The target was a RiboL-PSP-HEPN domain-containing protein from Gammaproteobacteria.

Target sequence: MSLYERFQSRMSAVDKLVNMYRELCSARGILPRGRLDEAHSDLLWLPRSAVAFSLAAMDAYVDEVVTDKLGEYRACVSLYVPMKNVLEQPASATCSSLCMHPSPTPDTDRGTRIWVDPSQPSGRTSLSFKSPEELIAAYRLLGHADIIESIAAIWPGPACTPTDIKQKLNVLIQRRNQITYEGDRDPEGHIRQIHPHYATRCKSFIENMVIRLHRVAYEP

Starting minibinder: SSEDSEKIRSALLDKLDDAIDGGDSDAEIIAVMEAAMKFLAENSDSSENRKLLADLEETKIFVK

This is the structural model for those sequences.
Amino acid sequence: MSLYERFQSRMSAVDKLVNMYRELCSARGILPRGRLDEAHSDLLWLPRSAVAFSLAAMDAYVDEVVTDKLGEYRACVSLYVPMKNVLEQPASATCSSLCMHPSPTPDTDRGTRIWVDPSQPSGRTSLSFKSPEELIAAYRLLGHADIIESIAAIWPGPACTPTDIKQKLNVLIQRRNQITYEGDRDPEGHIRQIHPHYATRCKSFIENMVIRLHRVAYEP
Amino acid sequence: SSEDSEKIRSALLDKLDDAIDGGDSDAEIIAVMEAAMKFLAENSDSSENRKLLADLEETKIFVK
Repeated sequence: MSLYERFQSRMSAVDKLVNMYRELCSARGILPRGRLDEAHSDLLWLPRSAVAFSLAAMDAYVDEVVTDKLGEYRACVSLYVPMKNVLEQPASATCSSLCMHPSPTPDTDRGTRIWVDPSQPSGRTSLSFKSPEELIAAYRLLGHADIIESIAAIWPGPACTPTDIKQKLNVLIQRRNQITYEGDRDPEGHIRQIHPHYATRCKSFIENMVIRLHRVAYEP
Repeated sequence: SSEDSEKIRSALLDKLDDAIDGGDSDAEIIAVMEAAMKFLAENSDSSENRKLLADLEETKIFVK
């Protein structure tokens, strides 16, 4: 199964969450439109989850691309994140060298990827992009100087500028961070509202972004 | 009155829901959304209105 097909498979869960939202609204005698009364606000965890899973699918796709392209040098991406001190030092001296000057000719893949990271107990850390800059940086390591410019160039439509794409990506990443790390609560502790249409637009944007990331990385 | 304000808010948000669910053009959805957002901003002493306005601001980014 290709990396893009794996992404599509993960996005099927997002469809199921959206469908569950519609079905549960129907079961409660509510139209699956716009706003919900407070008595039904628990149903909004389905659109919130759809947003979170859409971003998780994107993260997993990019993590798989990084793994596929870098092979044994995959640990150097962990160094690219250390300014946030999210990962232990997975980088050895060789990882340091790769992050600054990635080799275009890593050792031949022997049919399996072997990740040895002495700073981790039993495996590699999956990537989660907490800002557009982290995603941009991952693709820079893959030889794409400005991935947002590259995908904008192949994005059909009159208003898909690099600035617009980056702004949309940033809004979604920040909302996913709020949902997953803050329980979707504001600083006063009140739960944030979400329009269910936001979740469907999020899904569409992520699908459009990932197919273009795939085309730029794997297809002329 | 407060009750009149809530009726106006509901009507604007219902119009937005109808535009979205009816498959109106993005330009029409944005116009309806902006009318609702203007009302919410003018009545921002309500915490519910501030929360709804923030939600619509995020949603509008994706419609454009």

Every structure and outcome here came from computational prediction, with nothing measured at the bench.

The first step was Asp21→Asn + Val63→Lys, in binder helices 1 and 3. The starting design had no reliable placement on the target, so neither residue had known partners. The pair was predicted to reduce affinity and was dropped. The variant could not be placed either, leaving no contacts to explain why.

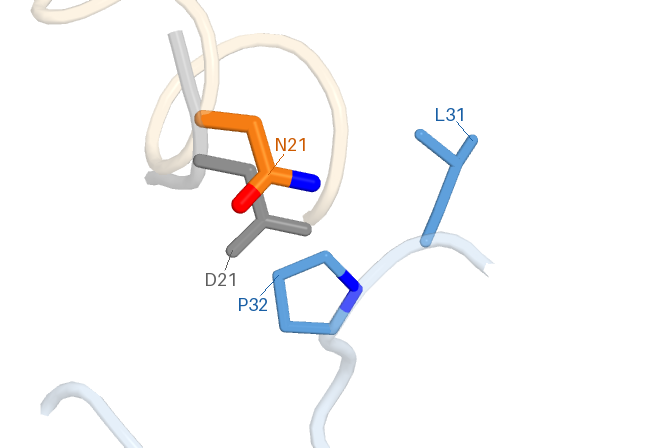
Asp21→Asn near target Leu31 and Pro32, with the old binder laid onto the new pose: old side chain gray, new one orange, target residues blue. Here and below, any dashes link polar atoms that lie close in one sampled model; a bond that most other predictions lack is treated as absent in the text.

Next came Leu13→His + Asp21→Ala, both in helix 1 and again without trustworthy starting contacts. The prediction marked them as affinity-reducing. The pose remained uncertain, and the starting sequence stayed the working design.

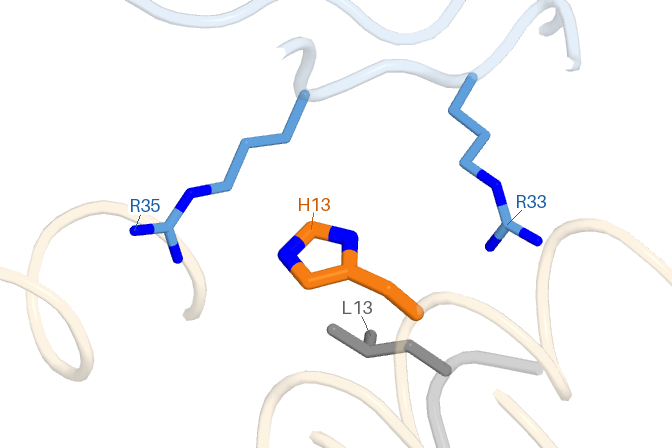
Leu13→His near target Arg33 and Arg35.

Glu58→Tyr replaced a helix 3 glutamate whose partners were likewise unknown. It brought a large predicted gain in affinity and was kept. The binder now had a defined pose, with Tyr58 lying against target Val171, Arg175 and Tyr198 and hydrogen-bonding to Gln178. The ring probably supplied a broad packing surface, while its hydroxyl suited the polar neighbor.

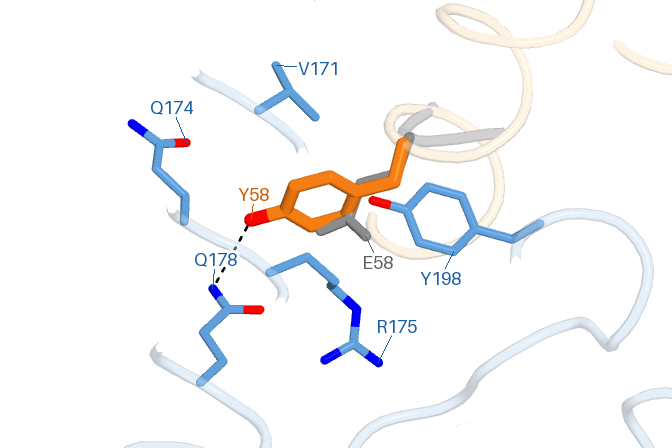
Glu58→Tyr among target Val171, Gln174, Arg175, Gln178 and Tyr198.

The binder was then altered by Ser10→Asn + Lys51→Arg. Ser10, in helix 1, had no consistent partner, and Lys51, in helix 3, grazed target Asp186, His190 and Gln193. The modelled grip tightened greatly, and both mutations joined the working design. Asn10 only brushed target Arg35, while Arg51 rested against His190. Arginine's flat guanidinium group may suit that ring, but neither mutation was tested alone.

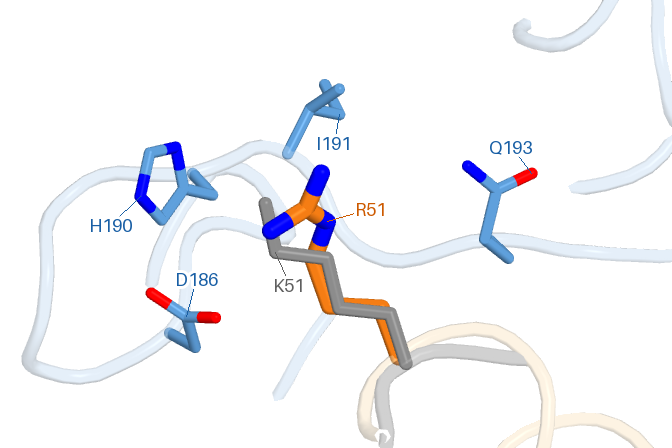
Lys51→Arg beside target Asp186, His190, Ile191 and Gln193.

Asp17→Ala + Leu52→Ala followed. In helix 1, Asp17 touched target Arg33, formed a salt bridge with Arg35 and hydrogen-bonded to His195; in helix 3, Leu52 leaned on target Arg35 and Gln193. With these alanines included, the binder was expected to fall far short of the working design. No reliable pose remained, plausibly because methyl groups could replace neither the acid's polar bonds nor leucine's bulk.

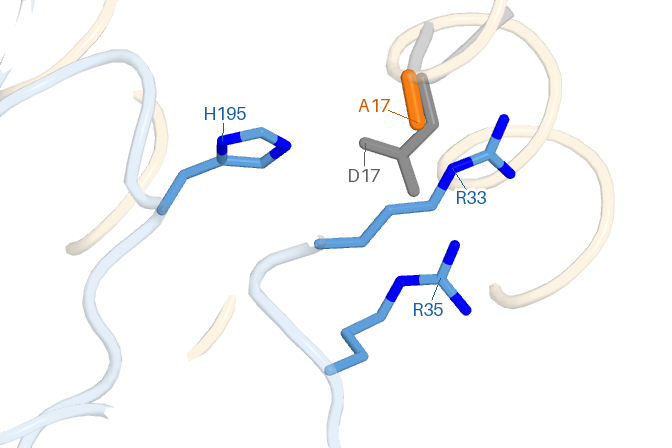
Asp17→Ala laid onto the earlier design's pose, with target Arg33, Arg35 and His195.

Asp55→Ser changed a helix 3 residue that sat against target Gln193 and Ile194 and hydrogen-bonded to the His195 backbone. So edited, the binder was predicted to bind less strongly. Serine kept the hydrogen bond but lost Ile194, suggesting that it was too short. Elsewhere, target Arg35 gained packing with binder Asn10 but lost its Asp17 salt bridge and Leu52 contact.

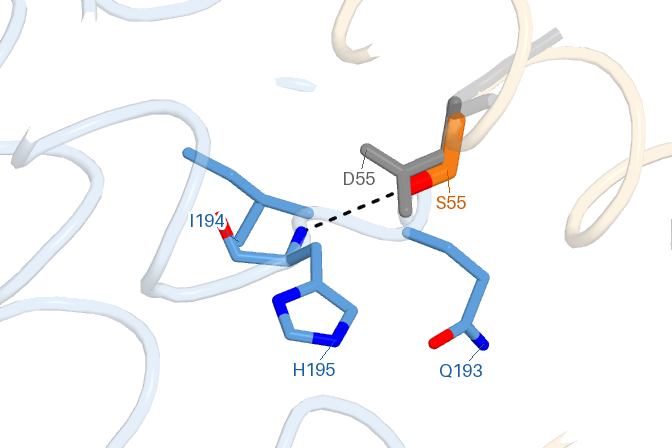
Asp55→Ser beside target Gln193, Ile194 and His195.

The next step combined Asp21→Glu + Tyr58→Glu. Asp21 paired with target Arg33, while Tyr58 contacted target Val171, Arg175 and Tyr198 and hydrogen-bonded to Gln174 and Gln178. Compared with the working design, the combination was predicted to lower affinity. Glu21 switched to target Arg22. Glu58 formed a salt bridge with target Arg175 and a hydrogen bond to Tyr198, but gave up Val171 and both glutamines. The new charge pair perhaps could not repay the missing ring, though position 21 may also have mattered.

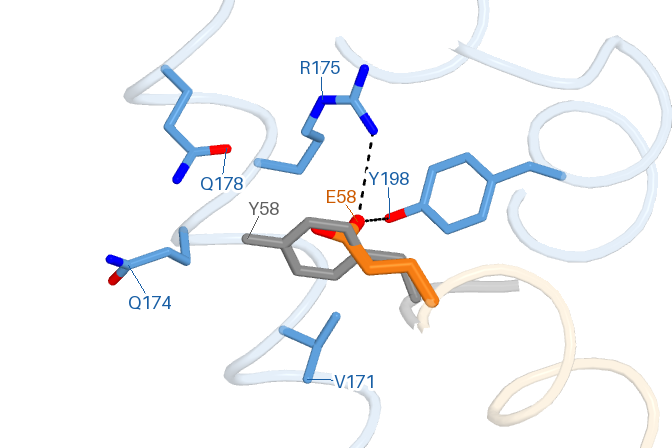
Tyr58→Glu among target Val171, Gln174, Arg175, Gln178 and Tyr198.

Asp17→Phe revisited, on its own, the aspartate engaging target Arg33, Arg35 and His195. It was computed to be strongly affinity-reducing. The binder could no longer be placed with confidence, which suggested that this basic patch favored a carboxylate, consistent with the earlier alanine variant.

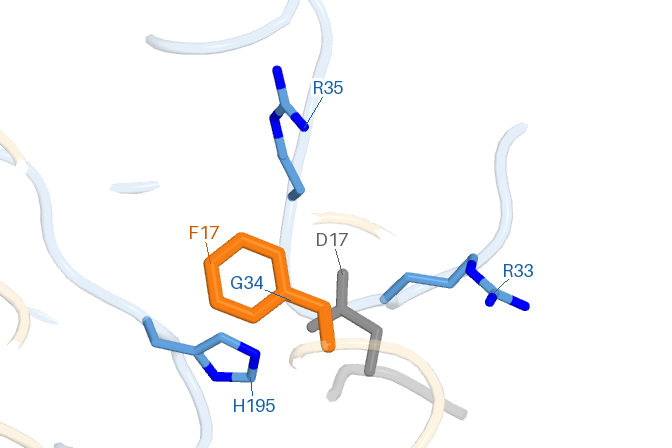
Asp17→Phe near target Arg33, Gly34, Arg35 and His195.

Lys64→Trp changed the binder's terminal residue, which lightly touched target Ala159 and Lys168. The result was a large predicted loss of affinity. Tryptophan merely skimmed Lys168. Binder Ile20 gained target His195, but binder Leu52 lost Arg35 and Gln193, and binder Asp55 lost Ile194. The bulky ring may have disturbed the seating of helix 3 without finding useful packing itself.

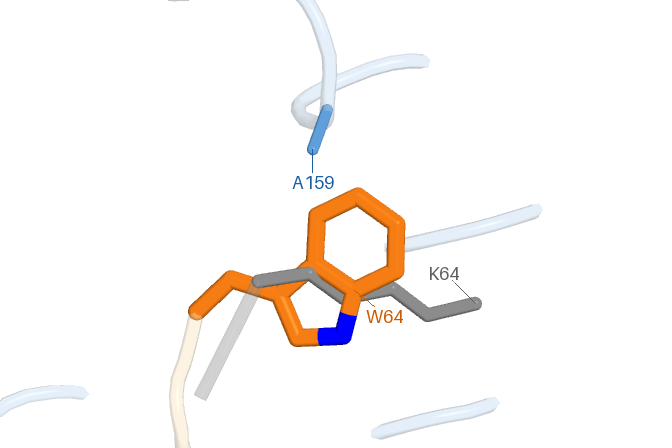
Lys64→Trp near target Ala159.

Phe62→Tyr added a hydroxyl to a helix 3 ring surrounded by target Lys168, Val171, Tyr198, Arg201, Cys202 and Phe205. The predicted grip loosened sharply. Yet tyrosine kept all those neighbors and added hydrogen bonds to the target backbone at Lys168 and Leu172, so the contacts alone did not explain it. Crowding, or the cost of stripping water from the hydroxyl, might have outweighed those bonds.

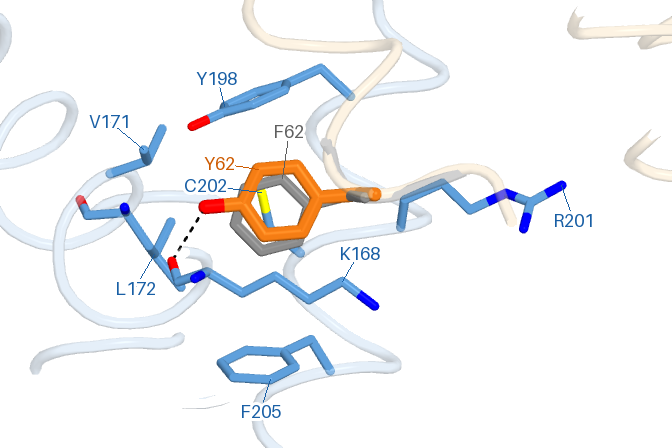
Phe62→Tyr among target Lys168, Val171, Leu172, Tyr198, Arg201, Cys202 and Phe205.

Then came Ile20→Met + Tyr58→Trp. Ile20, in helix 1, rested on target His197, and Tyr58 occupied its site by target Val171, Tyr198 and the glutamines. Carrying both mutations, the binder was expected to underperform the working design by a wide margin. Met20 added target His195, but Trp58 lost Tyr198 and the glutamine hydrogen bonds. Binder Asp55 also lost its bond to target His195, and binder Val63 its packing on Arg201. A larger ring lacking the hydroxyl was a plausible cause, though it was not isolated.

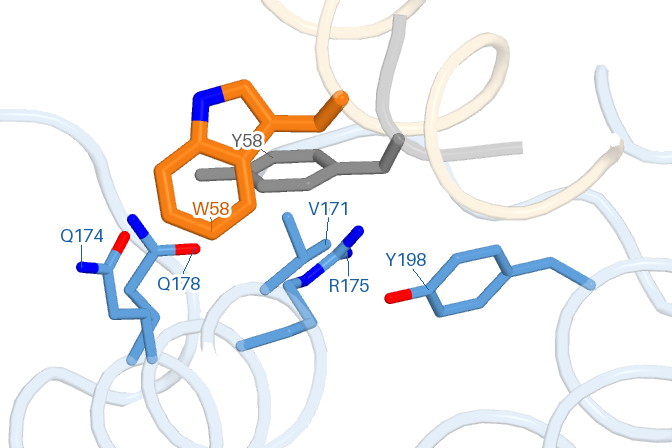
Tyr58→Trp among target Val171, Gln174, Arg175, Gln178 and Tyr198.

Phe62→Met returned to the ring enclosed by target Lys168, Tyr198, Phe205 and their neighbors. With this mutation the binder was predicted to bind more strongly, and it became the working design. Methionine retained every partner except Val171. Its slimmer, flexible, nonpolar chain probably fitted the pocket more comfortably than either phenylalanine or tyrosine.

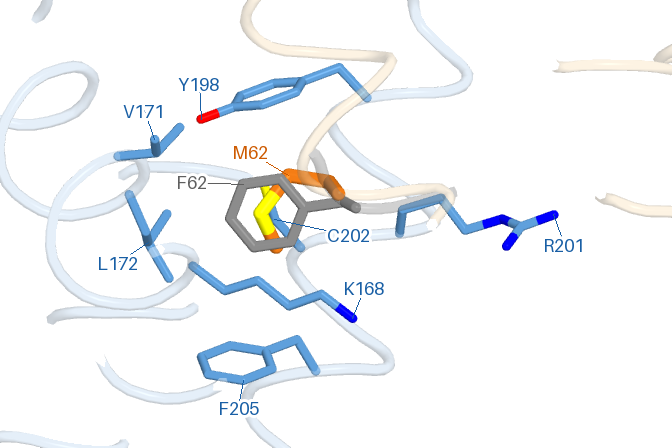
Phe62→Met among target Lys168, Val171, Tyr198, Arg201, Cys202 and Phe205.

In Ile20→Leu + Asp55→Glu, the original isoleucine touched target His197 and the aspartate lay along target Gln193, Ile194 and His195. The pair was predicted to weaken affinity. Both replacements kept those contacts, and Leu20 added His195. Farther along, binder Thr59 lost target Tyr198, and binder Met62 traded Cys202 for Leu172. The longer acid may have nudged helix 3, although the two effects could not be separated.

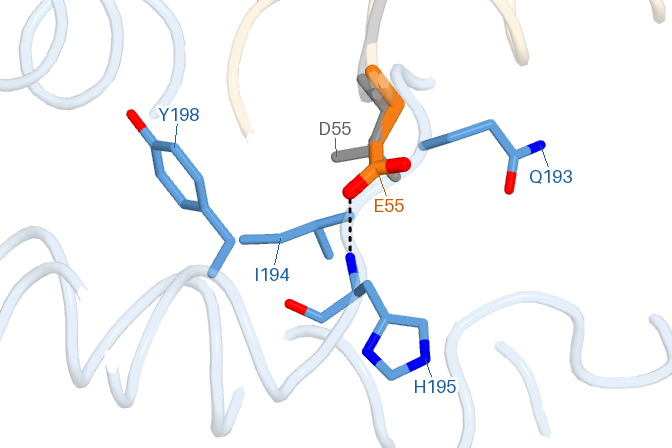
Asp55→Glu beside target Gln193, Ile194, His195 and Tyr198.

Leu13→Glu + Asp14→Trp changed two helix 1 partners of target Arg35, the first packing against it and the second forming a salt bridge. The prediction classed this as strongly affinity-reducing. Glu13 now paired with Arg35 and Trp14 lay on target Arg33, but the pose shifted, and binder Asp18 and Asp21 lost their salt bridges to Arg33. Disrupting that network likely cost more than the new contacts returned.

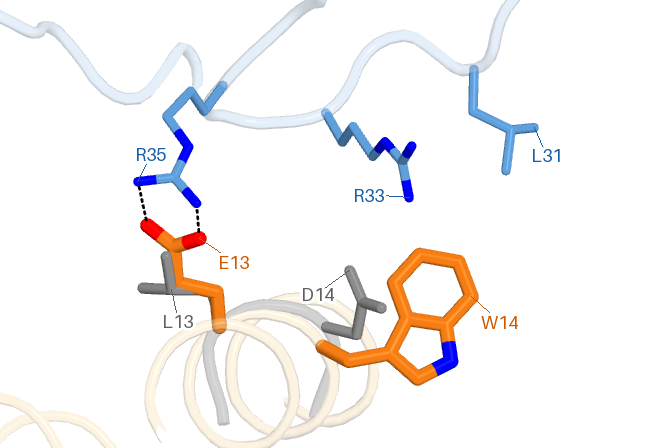
Leu13→Glu + Asp14→Trp near target Leu31, Arg33 and Arg35.

Ile29→Met + Met62→Trp paired a helix 2 position lacking any lasting target contact with the methionine in the pocket by target Phe205. The variant showed a large predicted affinity loss. It had no dependable pose. Tryptophan may have been too big for the pocket, though Met29 could also have upset the binder's own packing.

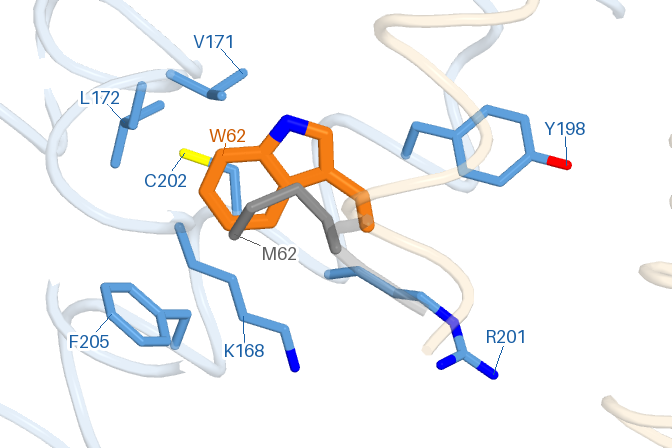
Met62→Trp among target Lys168, Val171, Tyr198, Arg201, Cys202 and Phe205.

The best design overall carried Ser10→Asn + Lys51→Arg + Glu58→Tyr + Phe62→Met. It had a confidently modelled interface and was predicted to bind far better than the start.

Final sequence: SSEDSEKIRNALLDKLDDAIDGGDSDAEIIAVMEAAMKFLAENSDSSENRRLLADLEYTKIMVK

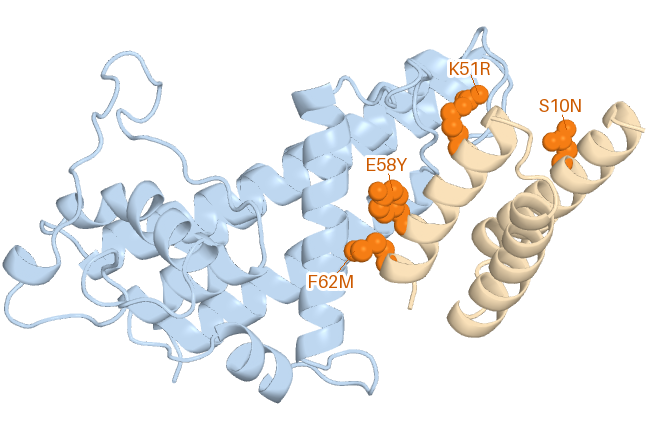
The final complex, with the target pale blue, the binder pale orange and side chains differing from the start as orange spheres.

The predictions favored a binder whose helix 3 offered tyrosine at 58, for both packing and hydrogen bonds, and a nonpolar residue of moderate size at 62, with methionine the best tried. Along the target loop from His190 to His195, they favored aspartate at binder position 55 and arginine at 51, the latter tested only alongside Asn10. On helix 1, they favored acids facing target Arg33 and Arg35, most clearly Asp17, accompanied by Asp14, Asp18 and Asp21. They argued against removing the acid at 17, changing side-chain length at 55, exceeding phenylalanine's size at 62 or placing tryptophan at 64. An added hydrogen bond or salt bridge was no guarantee of better predicted binding.